Researcher: What is the target, and where does the binder sit?

Modeller: It is mitochondrial succinate dehydrogenase assembly factor 1B from Dictyostelium discoideum. The site is mostly helical, mixing methionines and aromatic side chains with polar and charged ones.

Researcher: The target sequence is: MSSKIIKENKRLVLDLYKRCLYSAKRCPKYQNQMMMESYIKLKFRSNKEIHQKDFETIENLLKQGEEELKSMNDFHELRAKSKSGQDHESILNDCFDDDFNYIGSTPTVKK

The starting minibinder, 87 residues long, is: MTTKEKAFVLIKNMSKVNNKFRAGGLNEGELKEEIRKAQELIETGEAIKRGAKNESDIKGLRYIILALKVKKYLLQEELKKVIAASQ

Predicted structure:
């Protein structure tokens, strides 16, 4: 039983890692892509030191990683909708360009 | 301030941290200060997100907070390098 759980957790970690890197490569600006890839690689390397039978810690880190991946993918979706003009609900689209950088104009104060 | 105005200030301050990191050459004290600023911005972003009601705004703020956590983490890794080099 423990051996099966260890194998499954290793599979889940590798799968999450690949999906995170794929999502990071979708950042349109190279600098942001590199920052996200560096974060992902360093974070997963650090997590390799966790004992493979510490199932609670491993499962919590997988959940945290899934939440972070969802956040990245949700933003890729928001950015795509903003470029097509389909998303009128987000106040943050006016303040963001395609990366983490400040848009060069002040936000418009609406009447 | 409105949620949009708070988010604008957050994004502006995040860009300042990023620009200092990109420029490079930060010493130990400067790196510690930028890490402190990044943590303060994370906390501010969490507070703004707690007050946000629009799902798209929540998603956007969640991503901004992630970006700040990424920058904080990379600053911490750079600080380790600078400390190790100074012995």
């Amino acid at each position: 039983m423990s051996s099966k759980i260890i194998k499954e957790n290793k599979r889940l970690v590798l799968d999450l890692y690949k999906r995170c890197l794929y999502s990071a490569k979708r950042c349109p600006k190279y600098q942001n892509q590199m920052m996200m890839e560096s974060y992902i690689k360093l974070k997963f390397r650090s997590n390799k030191e966790i004992h493979q039978k510490d199932f609670e810690t491993i499962e919590n880190l997988l959940k945290q990683g899934e939440e972070e991946l969802k956040s990245m993918n949700d933003f890729h979706e928001l950015r795509a909708k903003s470029k097509s003009g389909q998303d009128h609900e987000s106040i943050l689209n006016d303040c963001f360009d395609d990366d983490f950088n400040y848009i060069g104009s002040t936000p418009t104060v609406k009447k | 301030m409105t949620t949009k105005e708070k988010a604008f200030v957050l994004i502006k301050n995040m860009s300042k941290v990023n620009n200092k990191f990109r420029a490079g050459g930060l010493n130990e004290g400067e790196l510690k200060e930028e890490i402190r600023k990044a943590q303060e911005l994370i906390e501010t972003g969490e507070a703004i997100k707690r007050g946000a009601k629009n799902e798209s705004d929540i998603k956007g703020l969640r991503y901004i907070i992630l970006a700040l956590k990424v920058k904080k983490y990379l600053l911490q890794e750079e600080l380790k390098k600078v400390i190790a080099a100074s012995q």

How do they meet?

Modeller: Binder helix 3 lies against target residues including M35, M36, Y39 and F75, while helix 1 reaches target I91, C95 and F96. All structures and effects here are computed, without confirmation by experiment. Each trial mutates the baseline, the best binder so far.

Researcher: Trial 1 combines R22N in helix 1 with R62N and Y63N in helix 3. What happens?

Modeller: The predicted effect is strongly negative, with no reliable placement of the binder. In the baseline, Y63 nestles among target M36, M72, F75 and F100, R22 meets target Q31 and N101, and R62 hardly participates. Losing the aromatic ring is a plausible cause, though the mutations are not separated.

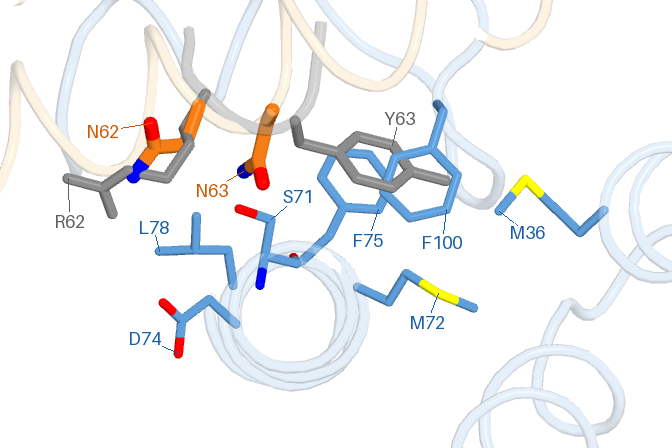
Y63N and R62N near target M36, M72, F75 and F100, with old side chains gray, new ones orange and target residues blue. Throughout, dashed lines are the polar contacts of just the one model drawn; the description keeps to bonds found in a majority of the models.

Researcher: What about F8K, N18Q and Y73A in trial 2?

Modeller: Predicted binding is about the same. The binder shifts, and in helix 1, K8 trades phenylalanine's packing around target C95 and Y102 for a salt bridge to target D94, while Q18 reaches Y102. In helix 3, A73 keeps target Y39 but loses L42 and K43. Gains and losses may cancel.

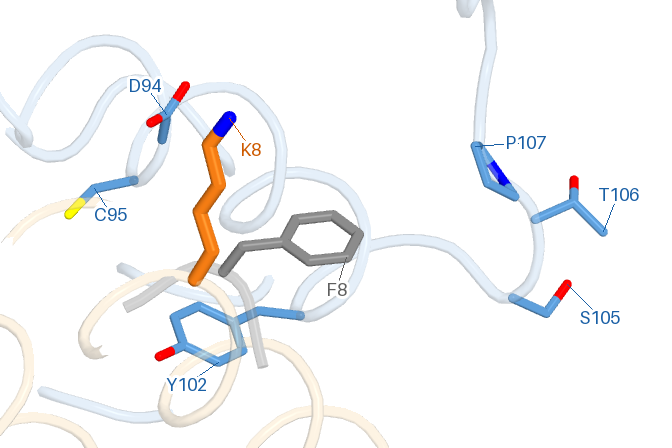
F8K with target D94, C95, Y102 and P107.

Researcher: Trial 3 makes K4E, the loop mutation N54I, and L74V.

Modeller: The calculation strongly disfavors them and gives no dependable pose. Beforehand, K4 rests on target I91 and L74 on target S38, while N54 only grazes target E89. Reversing a charge near acidic residues could hurt, as could shortening the leucine.

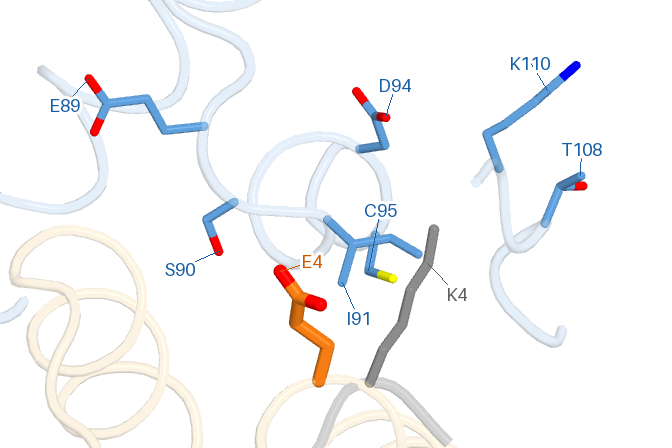
K4E with target E89, I91 and D94.

Researcher: And K71W, in helix 3, for trial 4?

Modeller: The predicted effect is neutral. Tryptophan lies against target M35, which lysine only brushes. That pairing suits methionine, but helix 1 contacts also rearrange, and no net benefit appears.

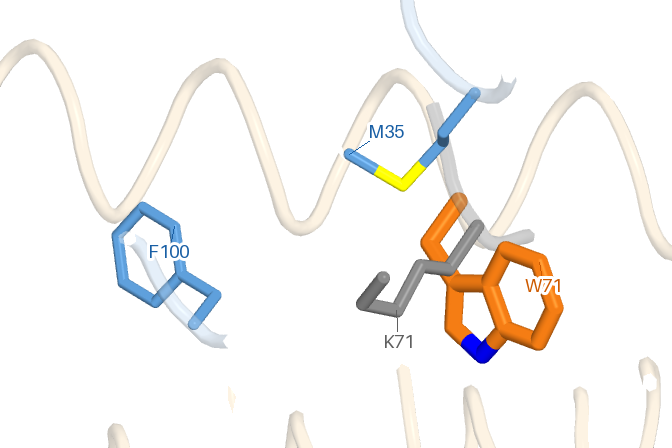
K71W with target M35 and F100.

Researcher: Trial 5 is K59N, in the same helix.

Modeller: It is predicted to bind far more weakly, and its position becomes uncertain. K59 lies against target D74. Asparagine lacks both lysine's charge and its hydrocarbon stretch, so it may offer too little packing surface.

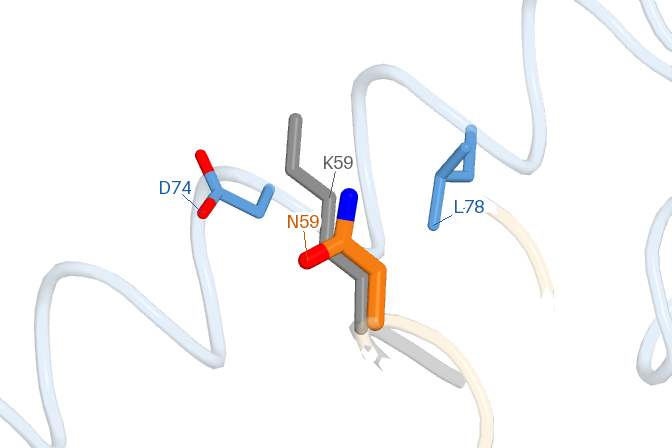
K59N with target D74 and L78.

Researcher: How does S15A, in helix 1, fare in trial 6?

Modeller: The calculation is indifferent. Serine skims target F100, N101 and Y102, whereas alanine settles against Y102. Binder F8 meanwhile loses that tyrosine, possibly offsetting the gain.

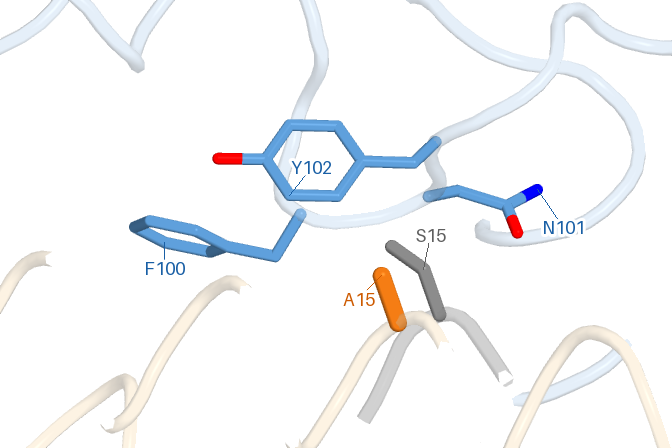
S15A with target F100, N101 and Y102.

Researcher: Trial 7 puts L66Y into helix 3.

Modeller: The predicted effect is negative. Leucine touches target E68, and tyrosine adds target M36, Y39, S71 and M72. However, the binder moves, and helix 1 loses packing from M14 to target F100 and from F8 to target Y102. The larger ring may fit only at a cost elsewhere.

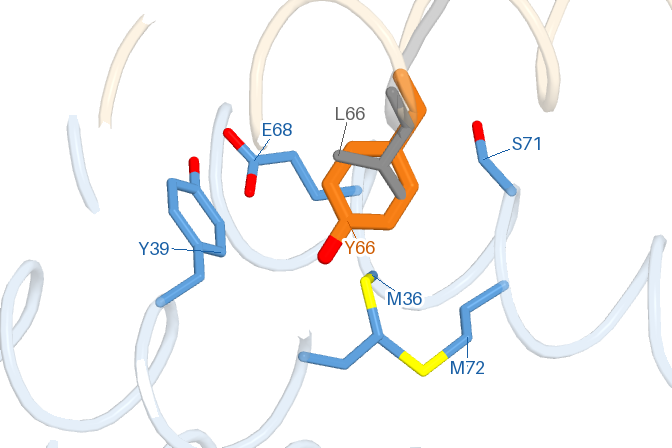
L66Y with target M36, Y39, E68, S71 and M72.

Researcher: What do K4F, N18A and D57F do in trial 8?

Modeller: They are heavily disfavored by the calculation. In a shifted pose, F4 meets target H88 and I91, and A18 remains marginal. In helix 3, F57 touches target L92, giving up aspartate's packing and backbone hydrogen bond with target I91. The bulky rings may displace the binder, but no single mutation can be blamed.

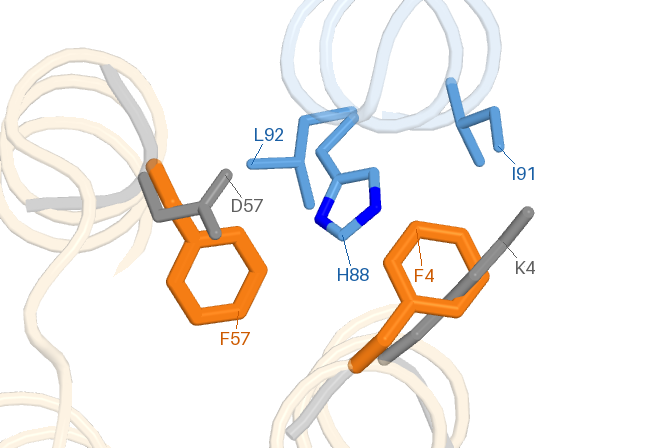
K4F and D57F with target H88, I91 and L92, the old binder overlaid on the new pose.

Researcher: Trial 9 changes helix 3 with S56T, L66H and L74W.

Modeller: This variant is predicted to bind much more weakly, with no trustworthy arrangement. The original residues touch target S90, E68 and S38, respectively. Replacing both leucines with rings may crowd that face of the helix.

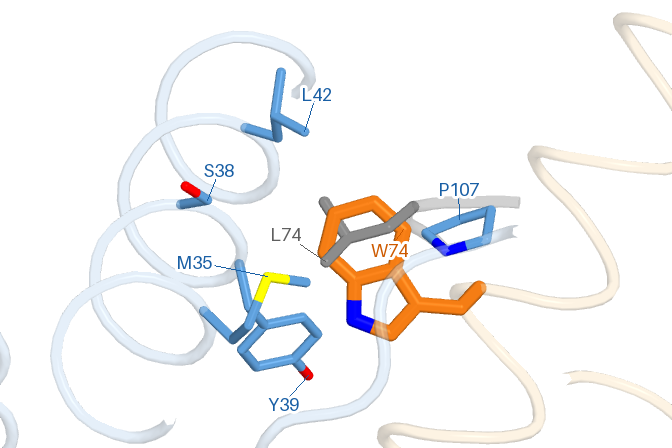
L74W with target M35, S38, Y39 and L42.

Researcher: And S15E, R22M and N54D in trial 10?

Modeller: The prediction hardly moves, so the starting design remains the baseline. E15 leans on target Y102, and D54 has no lasting contact. M22 retains target Q31 without arginine's hydrogen bond to target N101, suggesting that bond is dispensable.

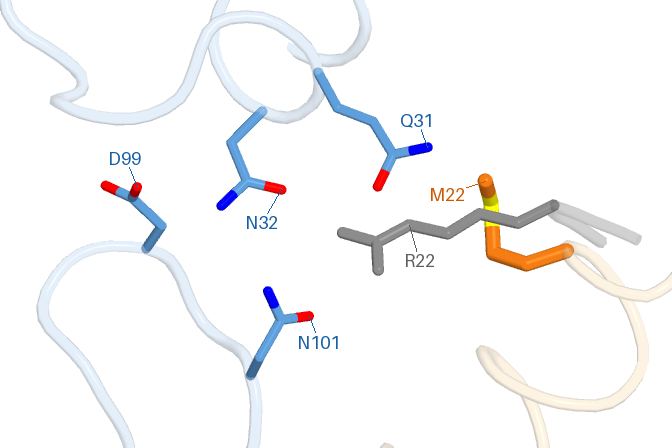
R22M with target Q31 and N101.

Researcher: Trial 11 is D57H alone.

Modeller: The predicted effect is positive, and D57H joins the baseline. Histidine stays against target I91 without aspartate's backbone hydrogen bond, and the binder shifts, bringing its K71 onto target M35. Removing a negative charge beside a hydrophobic residue may help, although the phenylalanine variant suggests that this does not guarantee a gain.

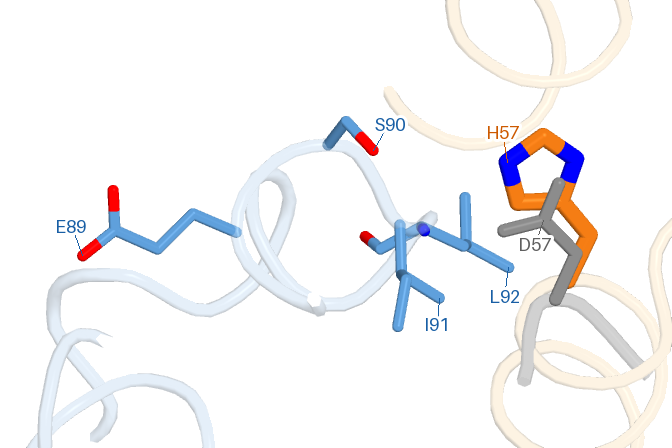
D57H with target E89, S90, I91 and L92.

Researcher: What follows from A7M, K59V and K71Q in trial 12?

Modeller: The design is predicted to bind more tightly, and all three are carried forward. As the pose adjusts, V59 keeps target D74 and adds target L78, which binder S56 also reaches. M7, in helix 1, has no steady partner, and Q71 largely withdraws from target M35 and I103. Alongside K59N, this suggests position 59 needs nonpolar surface more than charge, though valine's contribution is not isolated.

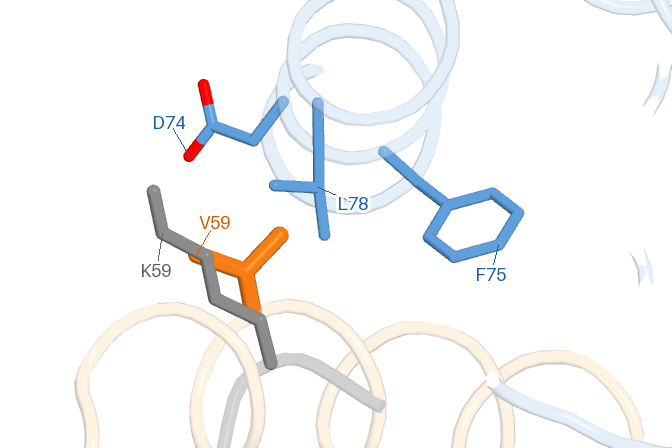
K59V with target D74, F75 and L78.

Researcher: Trial 13 brings V59H, L66R and Y73Q.

Modeller: The predicted effect is sharply negative, leaving the complex poorly defined. In the baseline, V59 meets target D74 and L78, L66 meets target E68 and M72, and Y73 meets target Y39 and K43. Making all three more polar probably undermines packing along helix 3.

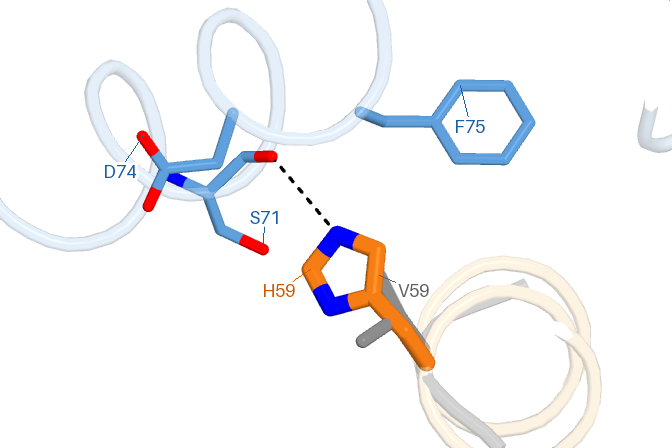
V59H with target S71, D74 and F75, the old binder overlaid on the new pose.

Researcher: How about I11A, V59I and Y73V in trial 14?

Modeller: They are neither favored nor disfavored. The pose shifts, and A11 in helix 1 meets target F96 and F100, where isoleucine has no stable contact. I59 adds target F75, while V73 keeps target Y39 but loses K43. Another branched hydrophobic residue seems acceptable at 59, but the baseline stays.

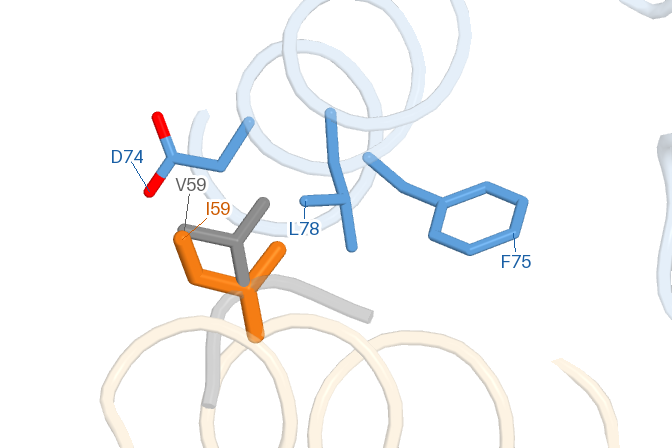
V59I with target D74, F75 and L78.

Researcher: Trial 15 combines F8A, A67L and Q71A.

Modeller: The calculation slightly favors them, and all three enter the baseline. In helix 3, A67 only skims target M35 and M36, whereas leucine reaches target N32 and F96. F8 has no steady contact left to lose, and A8 and A71 remain peripheral. Leucine may fill spare room, but the small gain belongs to the combination.

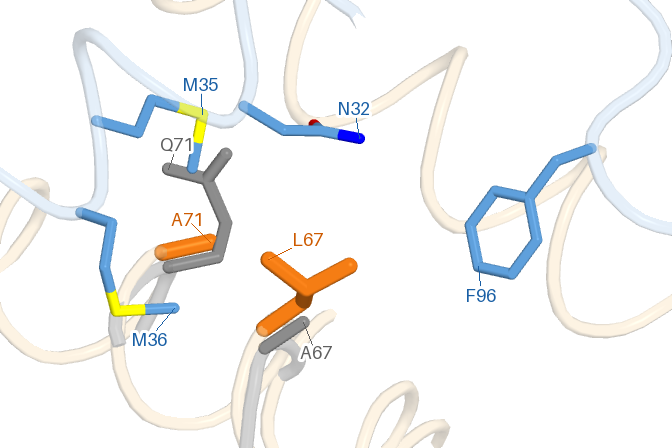
A67L and Q71A with target N32, M35, M36 and F96.

Researcher: What of I11A, R22F and I64T in trial 16?

Modeller: Predicted binding is essentially unchanged. F22 keeps target Q31 and adds M34 and M35, good partners for an aromatic ring. A11 retains target C95 but loses F96, which T64 in helix 3 still touches. The smaller side chains may offset the added packing.

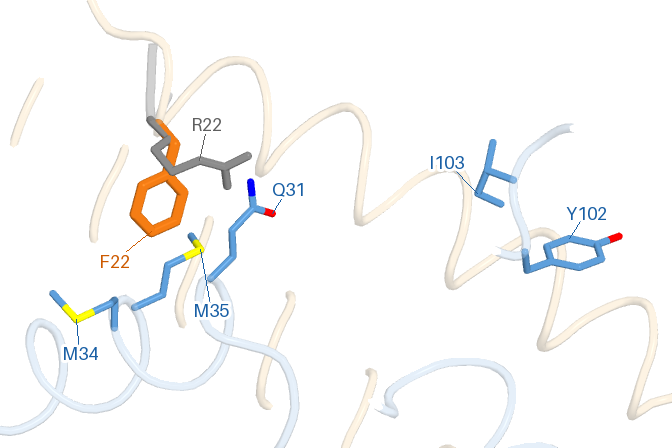
R22F with target Q31, M34 and M35.

Researcher: Trial 17 pairs I11A and R22F with N18Q.

Modeller: The predicted effect is again neutral. F22 reaches the same residues, A11 retains target C95 and F96, and Q18 adds a hydrogen bond to target N32 while staying on M35. The contacts do not explain why this brings no gain.

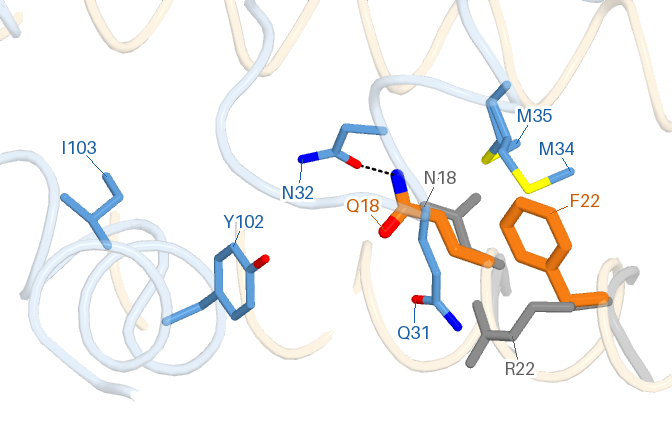
R22F and N18Q with target Q31, N32, M34 and M35.

Researcher: And M14V, in helix 1, for trial 18?

Modeller: It is predicted to bind about as tightly, so M14 stays. Methionine merely brushes target F96 and valine has no consistent partner, suggesting this position contributes little in the current pose.

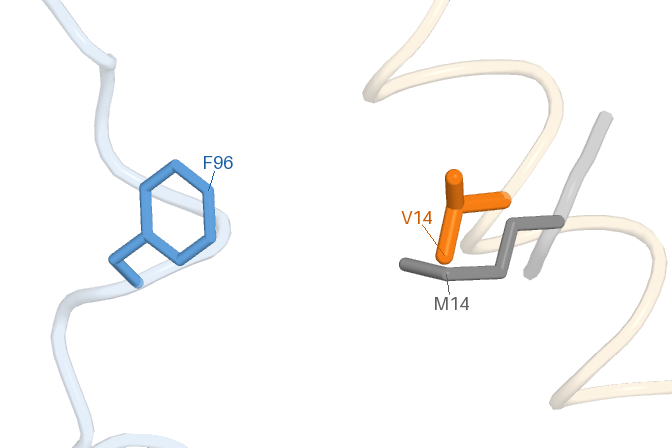
M14V with target F96.

Researcher: Which design comes out best overall?

Modeller: The baseline from trial 15, carrying A7M, F8A, D57H, K59V, A67L and K71A. It is predicted to bind far more tightly than the start, with a confidently modelled interface. Its sequence is: MTTKEKMAVLIKNMSKVNNKFRAGGLNEGELKEEIRKAQELIETGEAIKRGAKNESHIVGLRYIILLLKVAKYLLQEELKKVIAASQ

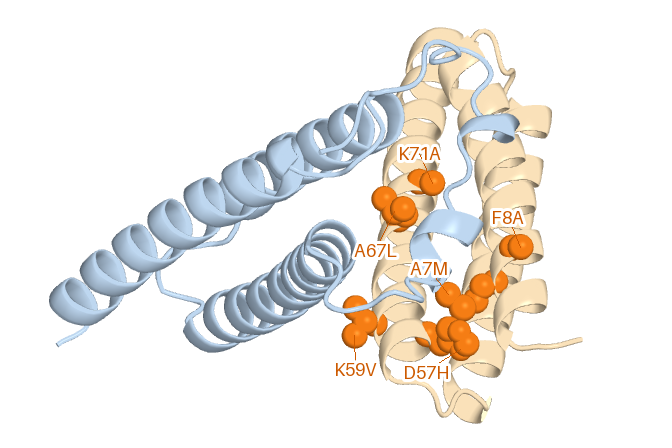
The whole final complex, with the target pale blue, the binder pale orange and side chains that differ from the start as orange spheres.

Researcher: What does this target want from a binder?

Modeller: The predictions favor a largely hydrophobic face on helix 3. At one end, histidine at 57 rests on target I91, and valine or isoleucine at 59 covers target D74 and L78. In the middle, aromatic Y63 sits among target C27, M72, F75 and F96, with I64 and L67 also against F96 and L66 against target M36 and E68. Further along, aliphatic V70 and L74 meet the target's M35 to Y39 stretch, though V70 is never varied. Binder position 73 tolerates smaller nonpolar residues in some combinations.

Helix 1 adds a salt bridge from K4 to target D94 and nonpolar packing from M7 and I11 around target C95. Its positions 11, 14, 15, 18 and 22 appear fairly forgiving.

The predictions argue against asparagine at binder position 59 and tyrosine at 66. With less certainty, since the mutations come in groups, they also disfavor removing the ring at 63, replacing K4 or L74, phenylalanine at 57, and polar substitutions along helix 3's packing face at 59 and 66. Added contacts alone are a poor guide: the calculation favors side chains that fit while preserving the packing around them.